# Reading a minibinder interface on dihydroxyacetone kinase

The target is dihydroxyacetone kinase from Vibrionaceae, possibly a single domain of it: MQIEKQHIVHWLELCAKTYQENQDFLTDLDRDIGDADHGLNMNRGFKKVAEKLPQFADQNIGSILKNTGMTLLSSVGGASGPLYGTLFIRTAAAVGTREQLTFEELVDALKSGVDGVVSRGKAELGDKTMCDVWLPVLVSVKASLENGMSADHLLNEMVELAETNAVATIEMLAKKGRASYLGERSIGHQDPGATSSLLMIKALQQAIAGN

The starting design is a 72-residue minibinder: MLSKEEKKEKLYEFALKLVKYYKNGDNEGRLREMEKFGKILEENPDVDFFEMFDMFWDLLAEIVDMEKHWGV

Predicted complex (target, then binder):
Amino acid sequence: MQIEKQHIVHWLELCAKTYQENQDFLTDLDRDIGDADHGLNMNRGFKKVAEKLPQFADQNIGSILKNTGMTLLSSVGGASGPLYGTLFIRTAAAVGTREQLTFEELVDALKSGVDGVVSRGKAELGDKTMCDVWLPVLVSVKASLENGMSADHLLNEMVELAETNAVATIEMLAKKGRASYLGERSIGHQDPGATSSLLMIKALQQAIAGN
Amino acid sequence: MLSKEEKKEKLYEFALKLVKYYKNGDNEGRLREMEKFGKILEENPDVDFFEMFDMFWDLLAEIVDMEKHWGV
């Protein structure tokens, strides 16, 4: 499976569409355990990405991702701007100047991006964050690739894993972010950052599958 | 013409200002100054983009971690 820059561009376009459509849903989740702006911030950021995308869509994959990350840093409010900005910029560093990737190379680059978020955020699994989706998904997909499972199969499994792990955040006690001030009252509410990560992974599957 | 090191010093000063806007919750100031930061990096390709981003991120993580939880 080869990932072309057109797949990456389509992914970013689908992200913008998805965050526009789910703005109220993400903001409602964030209202329960945060400051009620996550959906607004994600929609604002990716709307700006979509607006700028024609300016850098012809560049290599690393440059497309780098420009995406910088746009998010300059347009997404709250902690989500730095975190998603780091995700894209560190993924861009791992991709370098490549015009195409294998699926395994994409997974490795995304893992490098998530490791940057984990390192700087000091995140651990179970803290009730976006990392509770990204880490289990990428670790599992990477292990399955090493065991010879096909990329086509794993593309769909990636979404199922992301859904399972986003839902699993409901029962977590928040140890990071504004939700951590609620203590035990954070339990019973799905994490908005984990949910926006799920939506991004769904958009990635759709872009690669041709949807 | 600024030297590479003079450019890095200016970018560090911008990064401190960006961190201040994050700390104070000034979204309008943050967006304005981040746009300037990005433009300077774009216009000065002799300065390593990823090095400057890592410097900014280190400053942000230090200050945000000390005063507020983050990891959303």
């Amino acid at each position: 499976m080869q990932i072309e820059k057109q797949h990456i561009v389509h992914w970013l376009e689908l992200c913008a569409k998805t965050y526009q459509e789910n703005q109220d849903f993400l903001t409602d989740l964030d209202r329960d355990i945060g400051d009620a702006d996550h959906g607004l911030n994600m929609n604002r950021g990716f709307k700006k990405v979509a607006e700028k995308l024609p300016q850098f869509a012809d560049q290599n994959i690393g440059s497309i991702l780098k420009n995406t990350g910088m746009t998010l840093l300059s347009s997404v409010g709250g902690a989500s701007g730095p975190l998603y900005g780091t995700l894209f910029i560190r993924t861009a560093a791992a991709v370098g100047t490549r015009e195409q990737l294998t699926f395994e190379e994409l997974v490795d680059a995304l893992k490098s991006g998530v490791d940057g978020v984990v390192s700087r955020g000091k995140a651990e699994l179970g803290d009730k964050t976006m990392c509770d989706v990204w880490l289990p998904v990428l670790v599992s997909v990477k292990a399955s690739l090493e065991n010879g499972m096909s990329a086509d199969h794993l593309l769909n499994e990636m979404v199922e894993l992301a859904e399972t792990n986003a839902v699993a955040t409901i029962e977590m006690l928040a140890k990071k972010g504004r939700a951590s001030y609620l203590g035990e009252r954070s339990i019973g509410h799905q994490d908005p950052g984990a949910t926006s990560s799920l939506l991004m992974i769904k958009a990635l599957q759709q872009a690669i599958a041709g949807n | 013409m600024l030297s590479k090191e003079e450019k890095k010093e200016k970018l560090y000063e911008f990064a401190l200002k960006l961190v201040k806007y994050y700390k104070n919750g000034d979204n309008e100031g943050r967006l304005r100054e981040m746009e300037k930061f990005g433009k300077i990096l774009e216009e000065n390709p002799d300065v390593d983009f990823f090095e400057m981003f890592d410097m900014f991120w280190d400053l942000l993580a230090e200050i945000v971690d000390m005063e507020k939880h983050w990891g959303v």

The site on the target is largely helical. M70, L73, P82, L83 and I89 form a nonpolar surface, accompanied by positively charged R90 and R120 and by loops around G121 and K176. The binder meets it with three helices and a C-terminal loop.

All structures and outcomes here are computed, not measured, so real binding may differ. Each mutant is built on the current lead, initially the starting design, and compared with it.

## The helical face and its flanking loop

R30Q/D54A/W57F/H69Y: predicted binding deteriorates. The mutant cannot be placed reliably, leaving only the old contacts as clues. Binder D54 forms salt bridges with target R90 and R120, which alanine cannot do, and binder W57 covers target P82, L83, T86 and R120. Lost charge pairing may contribute.

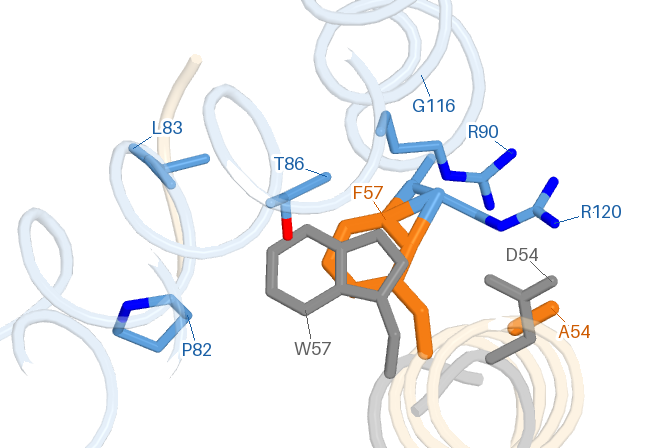
W57F and D54A near target P82, R90 and R120, with old side chains gray, new ones orange and target residues blue. Only one of the repeated predictions is pictured each time, with dashes for its possible hydrogen bonds; the description keeps to bonds found in a majority of the models.

Next comes Y22T/F53I/F56Y, which is predicted to bind more weakly. In the current lead, Y22 rests on target P82, F53 on target L73, T86 and I89, and F56 on target L73. The new arrangement is uncertain, but removing the rings at 22 and 53 plausibly leaves nonpolar surface uncovered.

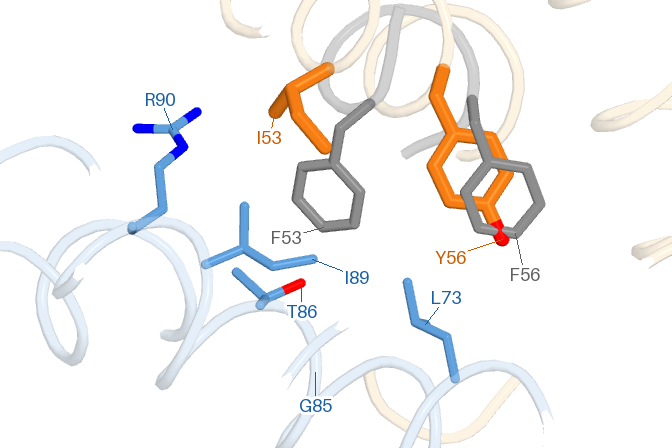
F53I and F56Y, overlaid on the earlier pose, near target L73, T86 and I89.

With E35R/F56R/E67I/W70Y in place, modelled binding falls sharply, and no dependable placement emerges. Arginine at binder position 56 would put a charge beside target L73, a likely penalty, while W70Y changes the ring facing target L83 and G121.

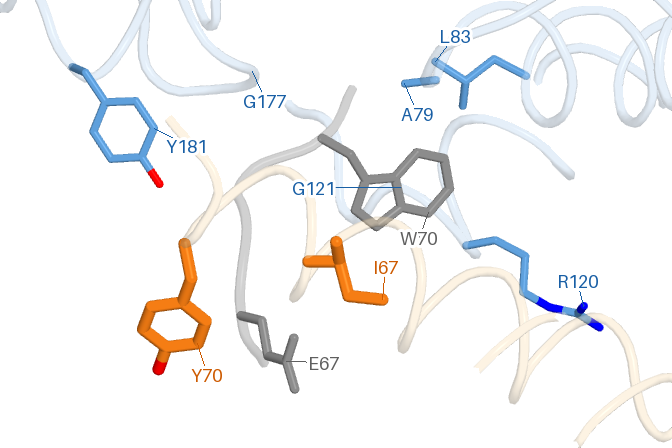
W70Y and E67I, overlaid on the earlier pose, near target L83, G121 and Y181.

The binder is next modified through D54W/K68E/G71Y, and its expected affinity falls. Tryptophan cannot reproduce D54's salt bridges to the target arginines, and tyrosine adds bulk where G71 skims target L83, K176 and G177. Either could matter, though the mutant's position is unresolved.

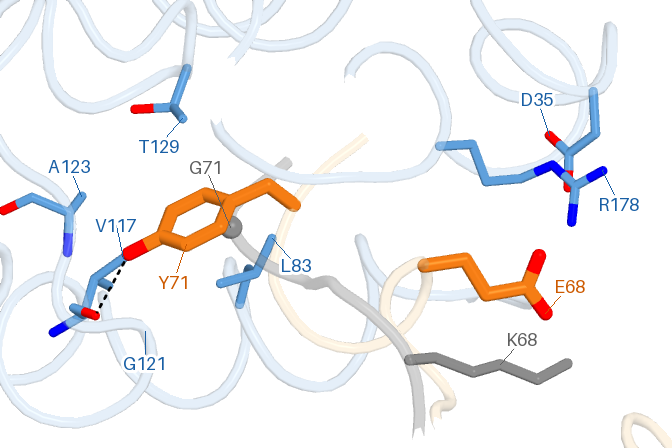
G71Y and K68E near target L83, V117, T129 and R178.

Predicted binding after Y22V/F50V/W57Y/H69M is weaker, again without a trustworthy pose. Binder Y22 and W57 both lean on target P82, and binder F50 lies against target K66, I89 and A93. Shrinking these side chains may thin the packing. The starting design remains the current lead.

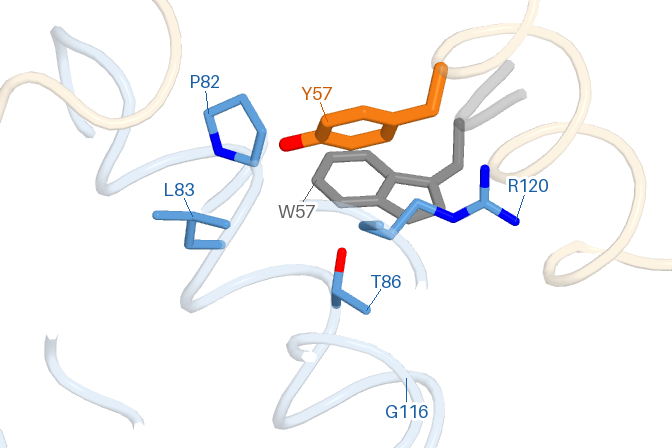
W57Y near target P82, L83, T86 and R120.

## Around target L83 and R120

The R30Y/F50Y/W70F mutant's modelled grip is far tighter, and it becomes the current lead. Where W70 reached target L83 and G121, F70 also meets target V117, A123, T129, C131 and K176. The smaller, wholly nonpolar ring seems to fit this pocket better, although no mutant isolates its effect. Binder Y50 keeps its predecessor's partners, while Y30 gives up R30's hydrogen bond to the target V76 backbone.

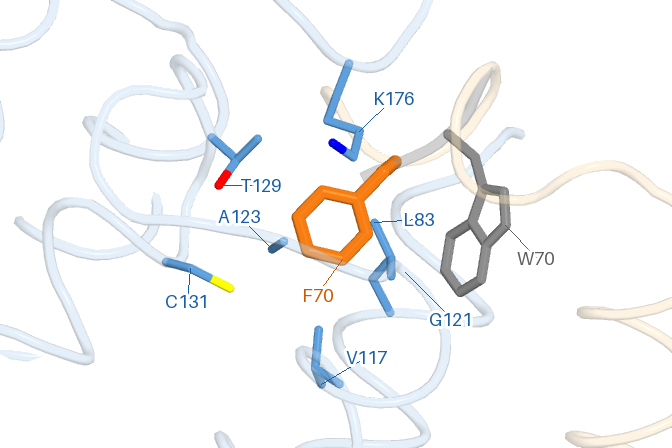
W70F among target L83, V117, A123, T129 and C131.

N27E/D54E/W57M/E67N: computed binding deteriorates. Binder E27 gains a salt bridge to target R44, and E54 reaches target R120 as well as R90. However, M57 loses tryptophan's contact with target T86, and N67 loses both the salt bridge to target K122 and the backbone hydrogen bond with target G177. The added charge pairs apparently fail to cover the losses.

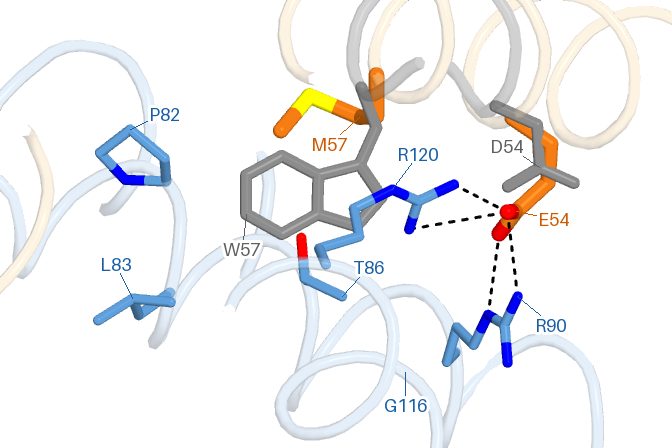
W57M and D54E near target P82, T86, R90 and R120.

The next mutant, Y22H/Y30R/K68G/F70R, is predicted to bind far more weakly. The binder shifts, and R70 leaves the pocket, only grazing target G177. That fits the high cost of burying a charge. Binder H22 also lets go of target G78, A79 and P82, and G68 loses lysine's contact with target Y181.

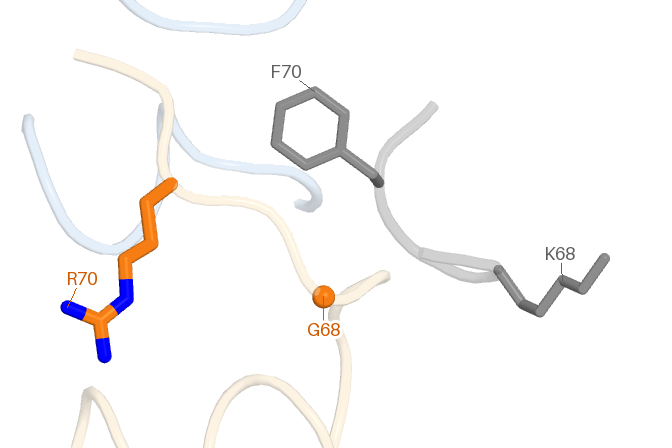
F70R and K68G, with the old binder overlaid on the new pose.

With Y22F/D54E/A61E/V72L in place, predicted binding rises, and all four substitutions carry forward. Binder E54, longer than aspartate, pairs with target R90 and R120, while E61 adds a salt bridge to R120 where alanine only made contact. Binder L72 keeps target L83 and trades target H38 for T129 and M130. F22 stays against target G78 and P82 without tyrosine's hydrogen bonds to the target backbone, suggesting that the hydroxyl is dispensable.

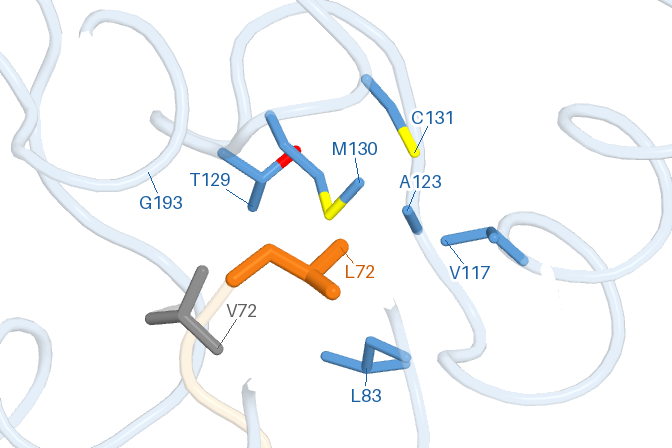
V72L near target L83, T129 and M130.

## The target's M70–L73 patch and the binder's tail

Modified through F49Y/F56L/G71T, the binder drops steeply in expected affinity and has no reliable placement. In the current lead, F49 sits against target K66, M70 and I89, where an added hydroxyl might be hard to bury. Binder F56 and G71 make only glancing contacts, so the cause stays open.

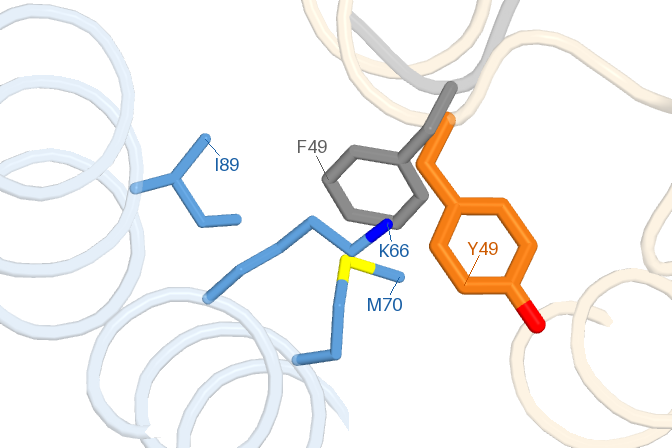
F49Y near target K66, M70 and I89.

Modelled binding after N27Q/R32K/H69E/L72V is much weaker. Binder Q27 gains a hydrogen bond to the target G78 backbone and E69 a salt bridge to target R178, while position 32 stays out of contact. Meanwhile, V72 loses target T129 and M130, and binder L60 leaves target P82. Lost packing may outweigh the polar gains, but the contacts hardly explain so large a drop.

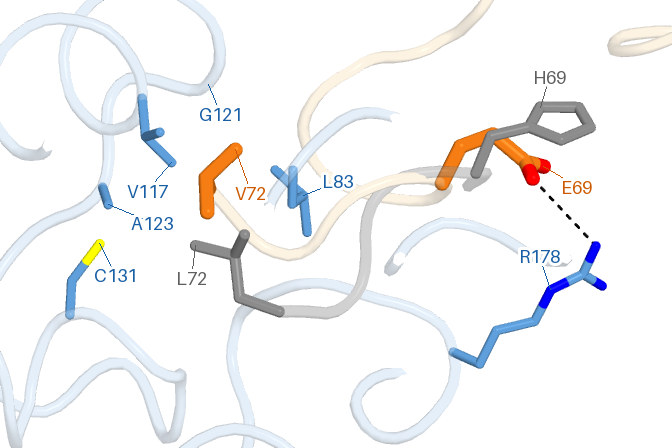
L72V and H69E near target L83, V117 and R178, with the old binder overlaid on the new pose.

The M34Q/E35T/W57S/L72Q mutant's predicted grip is far looser. Binder Q34 keeps target S74 but loses M70 and L73, and little S57 keeps target R120 but loses P82, L83 and T86. The pose shifts, with Q72 moving from target L83 toward H38, A79 and R178. Polar replacements probably strip away too much nonpolar contact.

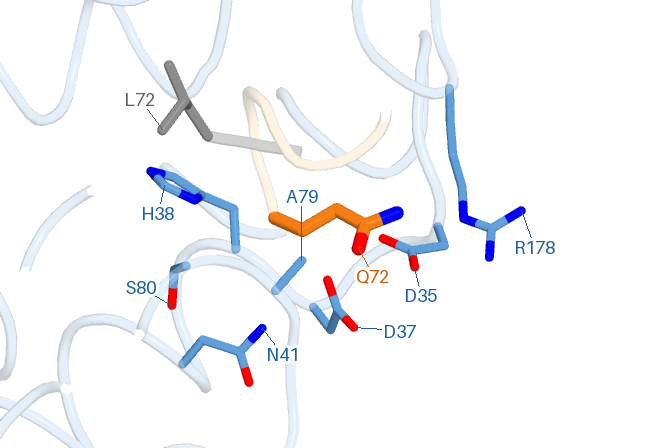
L72Q near target H38, A79 and R178, with the old binder overlaid on the new pose.

L31V/M34V/F53Y/F56W: computed binding deteriorates sharply. The shorter valines reach less far, with V31 losing target S75 and V34 losing target M70. Binder Y53 hydrogen-bonds to target T86 but leaves L73, while bulky W56 reaches target P82 and binder L60 loses it. Together, these changes seem to disturb a close fit.

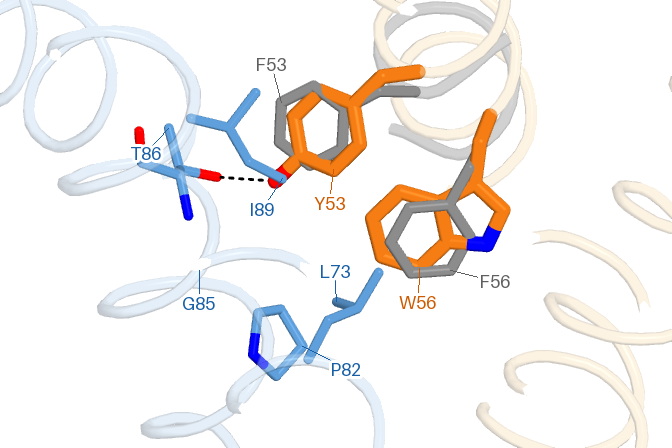
F53Y and F56W near target L73, P82, T86 and I89.

Next is L31I/W57M/H69A/L72V, which is predicted to bind more strongly and becomes the current lead. In a shifted pose, A69 nestles against target A79 and L83, where histidine only brushed A79. V72 leaves leucine's site to lie against target R178, its backbone hydrogen-bonding to target H38, N41 and S80. I31 retains target S74, M57 retains target P82 and R120, and binder E35 gains a salt bridge to target K52. W57M and L72V each appeared in a poorer mutant earlier, so their value may depend on their neighbours.

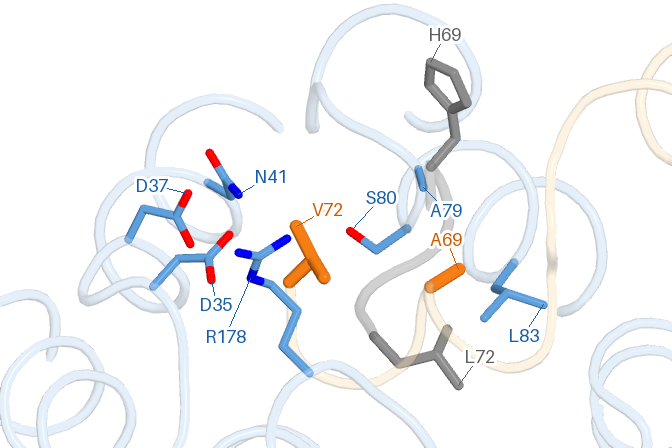
L72V and H69A near target N41, A79, S80 and L83, with the old binder overlaid on the new pose.

## The target loops at G121 and K176

With E61P/M66T/K68A/F70W in place, predicted binding falls steeply. W70 still occupies the pocket and adds a hydrogen bond to the target G121 backbone, so the trouble may lie elsewhere. Binder P61 loses the salt bridge to target R120 and could distort helix 3, T66 loses target L83, and A68 loses target Y181.

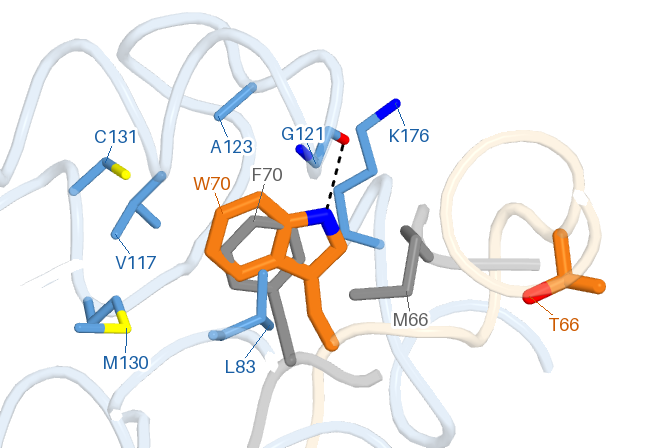
F70W and M66T near target L83, V117, G121 and K176.

Changed through F56Y/M66L/E67D, the binder holds about steady in expected affinity, and the current lead stays. Y56 preserves the contact with target L73, while position 66 swaps target L83 for R120. The shorter D67 loses the salt bridge to target K176 but keeps its backbone hydrogen bond with target G177, hinting that this charge pair is not essential.

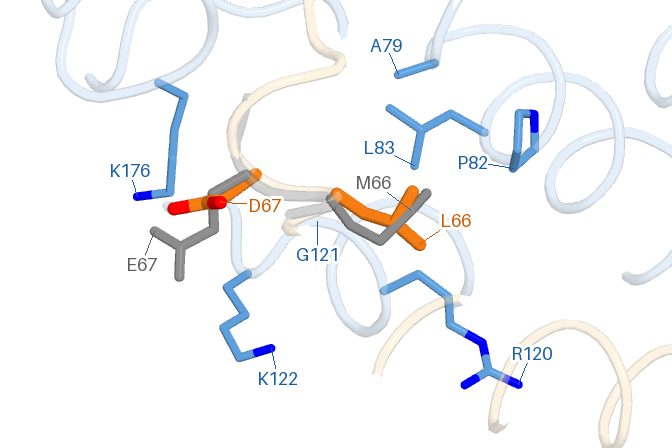
E67D and M66L near target L83, R120, K122 and K176.

Computed binding after F22R/E35D/F70K is far weaker. The pose shifts and K70 finds no stable partner, echoing arginine's departure from the same pocket. Binder R22 only skims target G78 and P82, and D35 exchanges the salt bridge with target K52 for a hydrogen bond to S74. Replacing aromatic rings with charges is the likely problem.

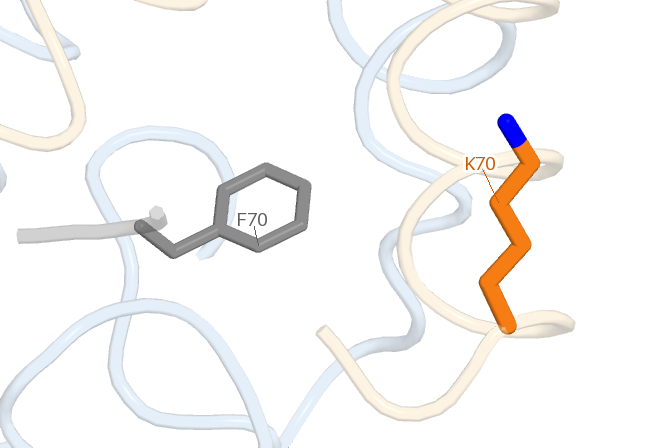
F70K, with the old binder overlaid on the new pose.

## The whole interface

The best design carries Y22F/R30Y/L31I/F50Y/D54E/W57M/A61E/H69A/W70F. It has a confidently modelled interface and is predicted to bind far better than the start.

Its sequence is: MLSKEEKKEKLYEFALKLVKYFKNGDNEGYIREMEKFGKILEENPDVDFYEMFEMFMDLLEEIVDMEKAFGV

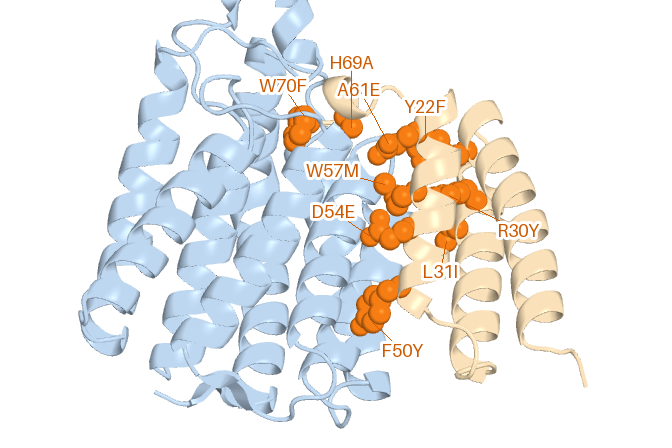
The final complex, with the target pale blue, the binder pale orange and side chains that differ from the start as orange spheres.

Because substitutions always come in groups, preferences at single positions are inferences. The predictions favor phenylalanine at binder position 70, in the pocket lined by target L83, V117, A123 and T129. They also favor broad nonpolar coverage of the target's helices: aromatic rings at binder positions 22, 49, 50, 53 and 56, methionine at 34, and a sizeable hydrophobic side chain at 57.

Around that core, the predictions favor acidic residues at binder positions 54, 58 and 61, facing the target's R90 and R120 patch. In the binder's tail, they favor alanine at 69 together with valine at 72, and backbone hydrogen bonds from positions 67 and 72.

The changes to avoid are those that accompany weaker predicted binding: positive charges at binder positions 22, 56 or 70, short or polar replacements at 34, serine at 57 and proline at 61. Above all, the predictions discourage buying extra salt bridges or hydrogen bonds at the cost of the nonpolar fit.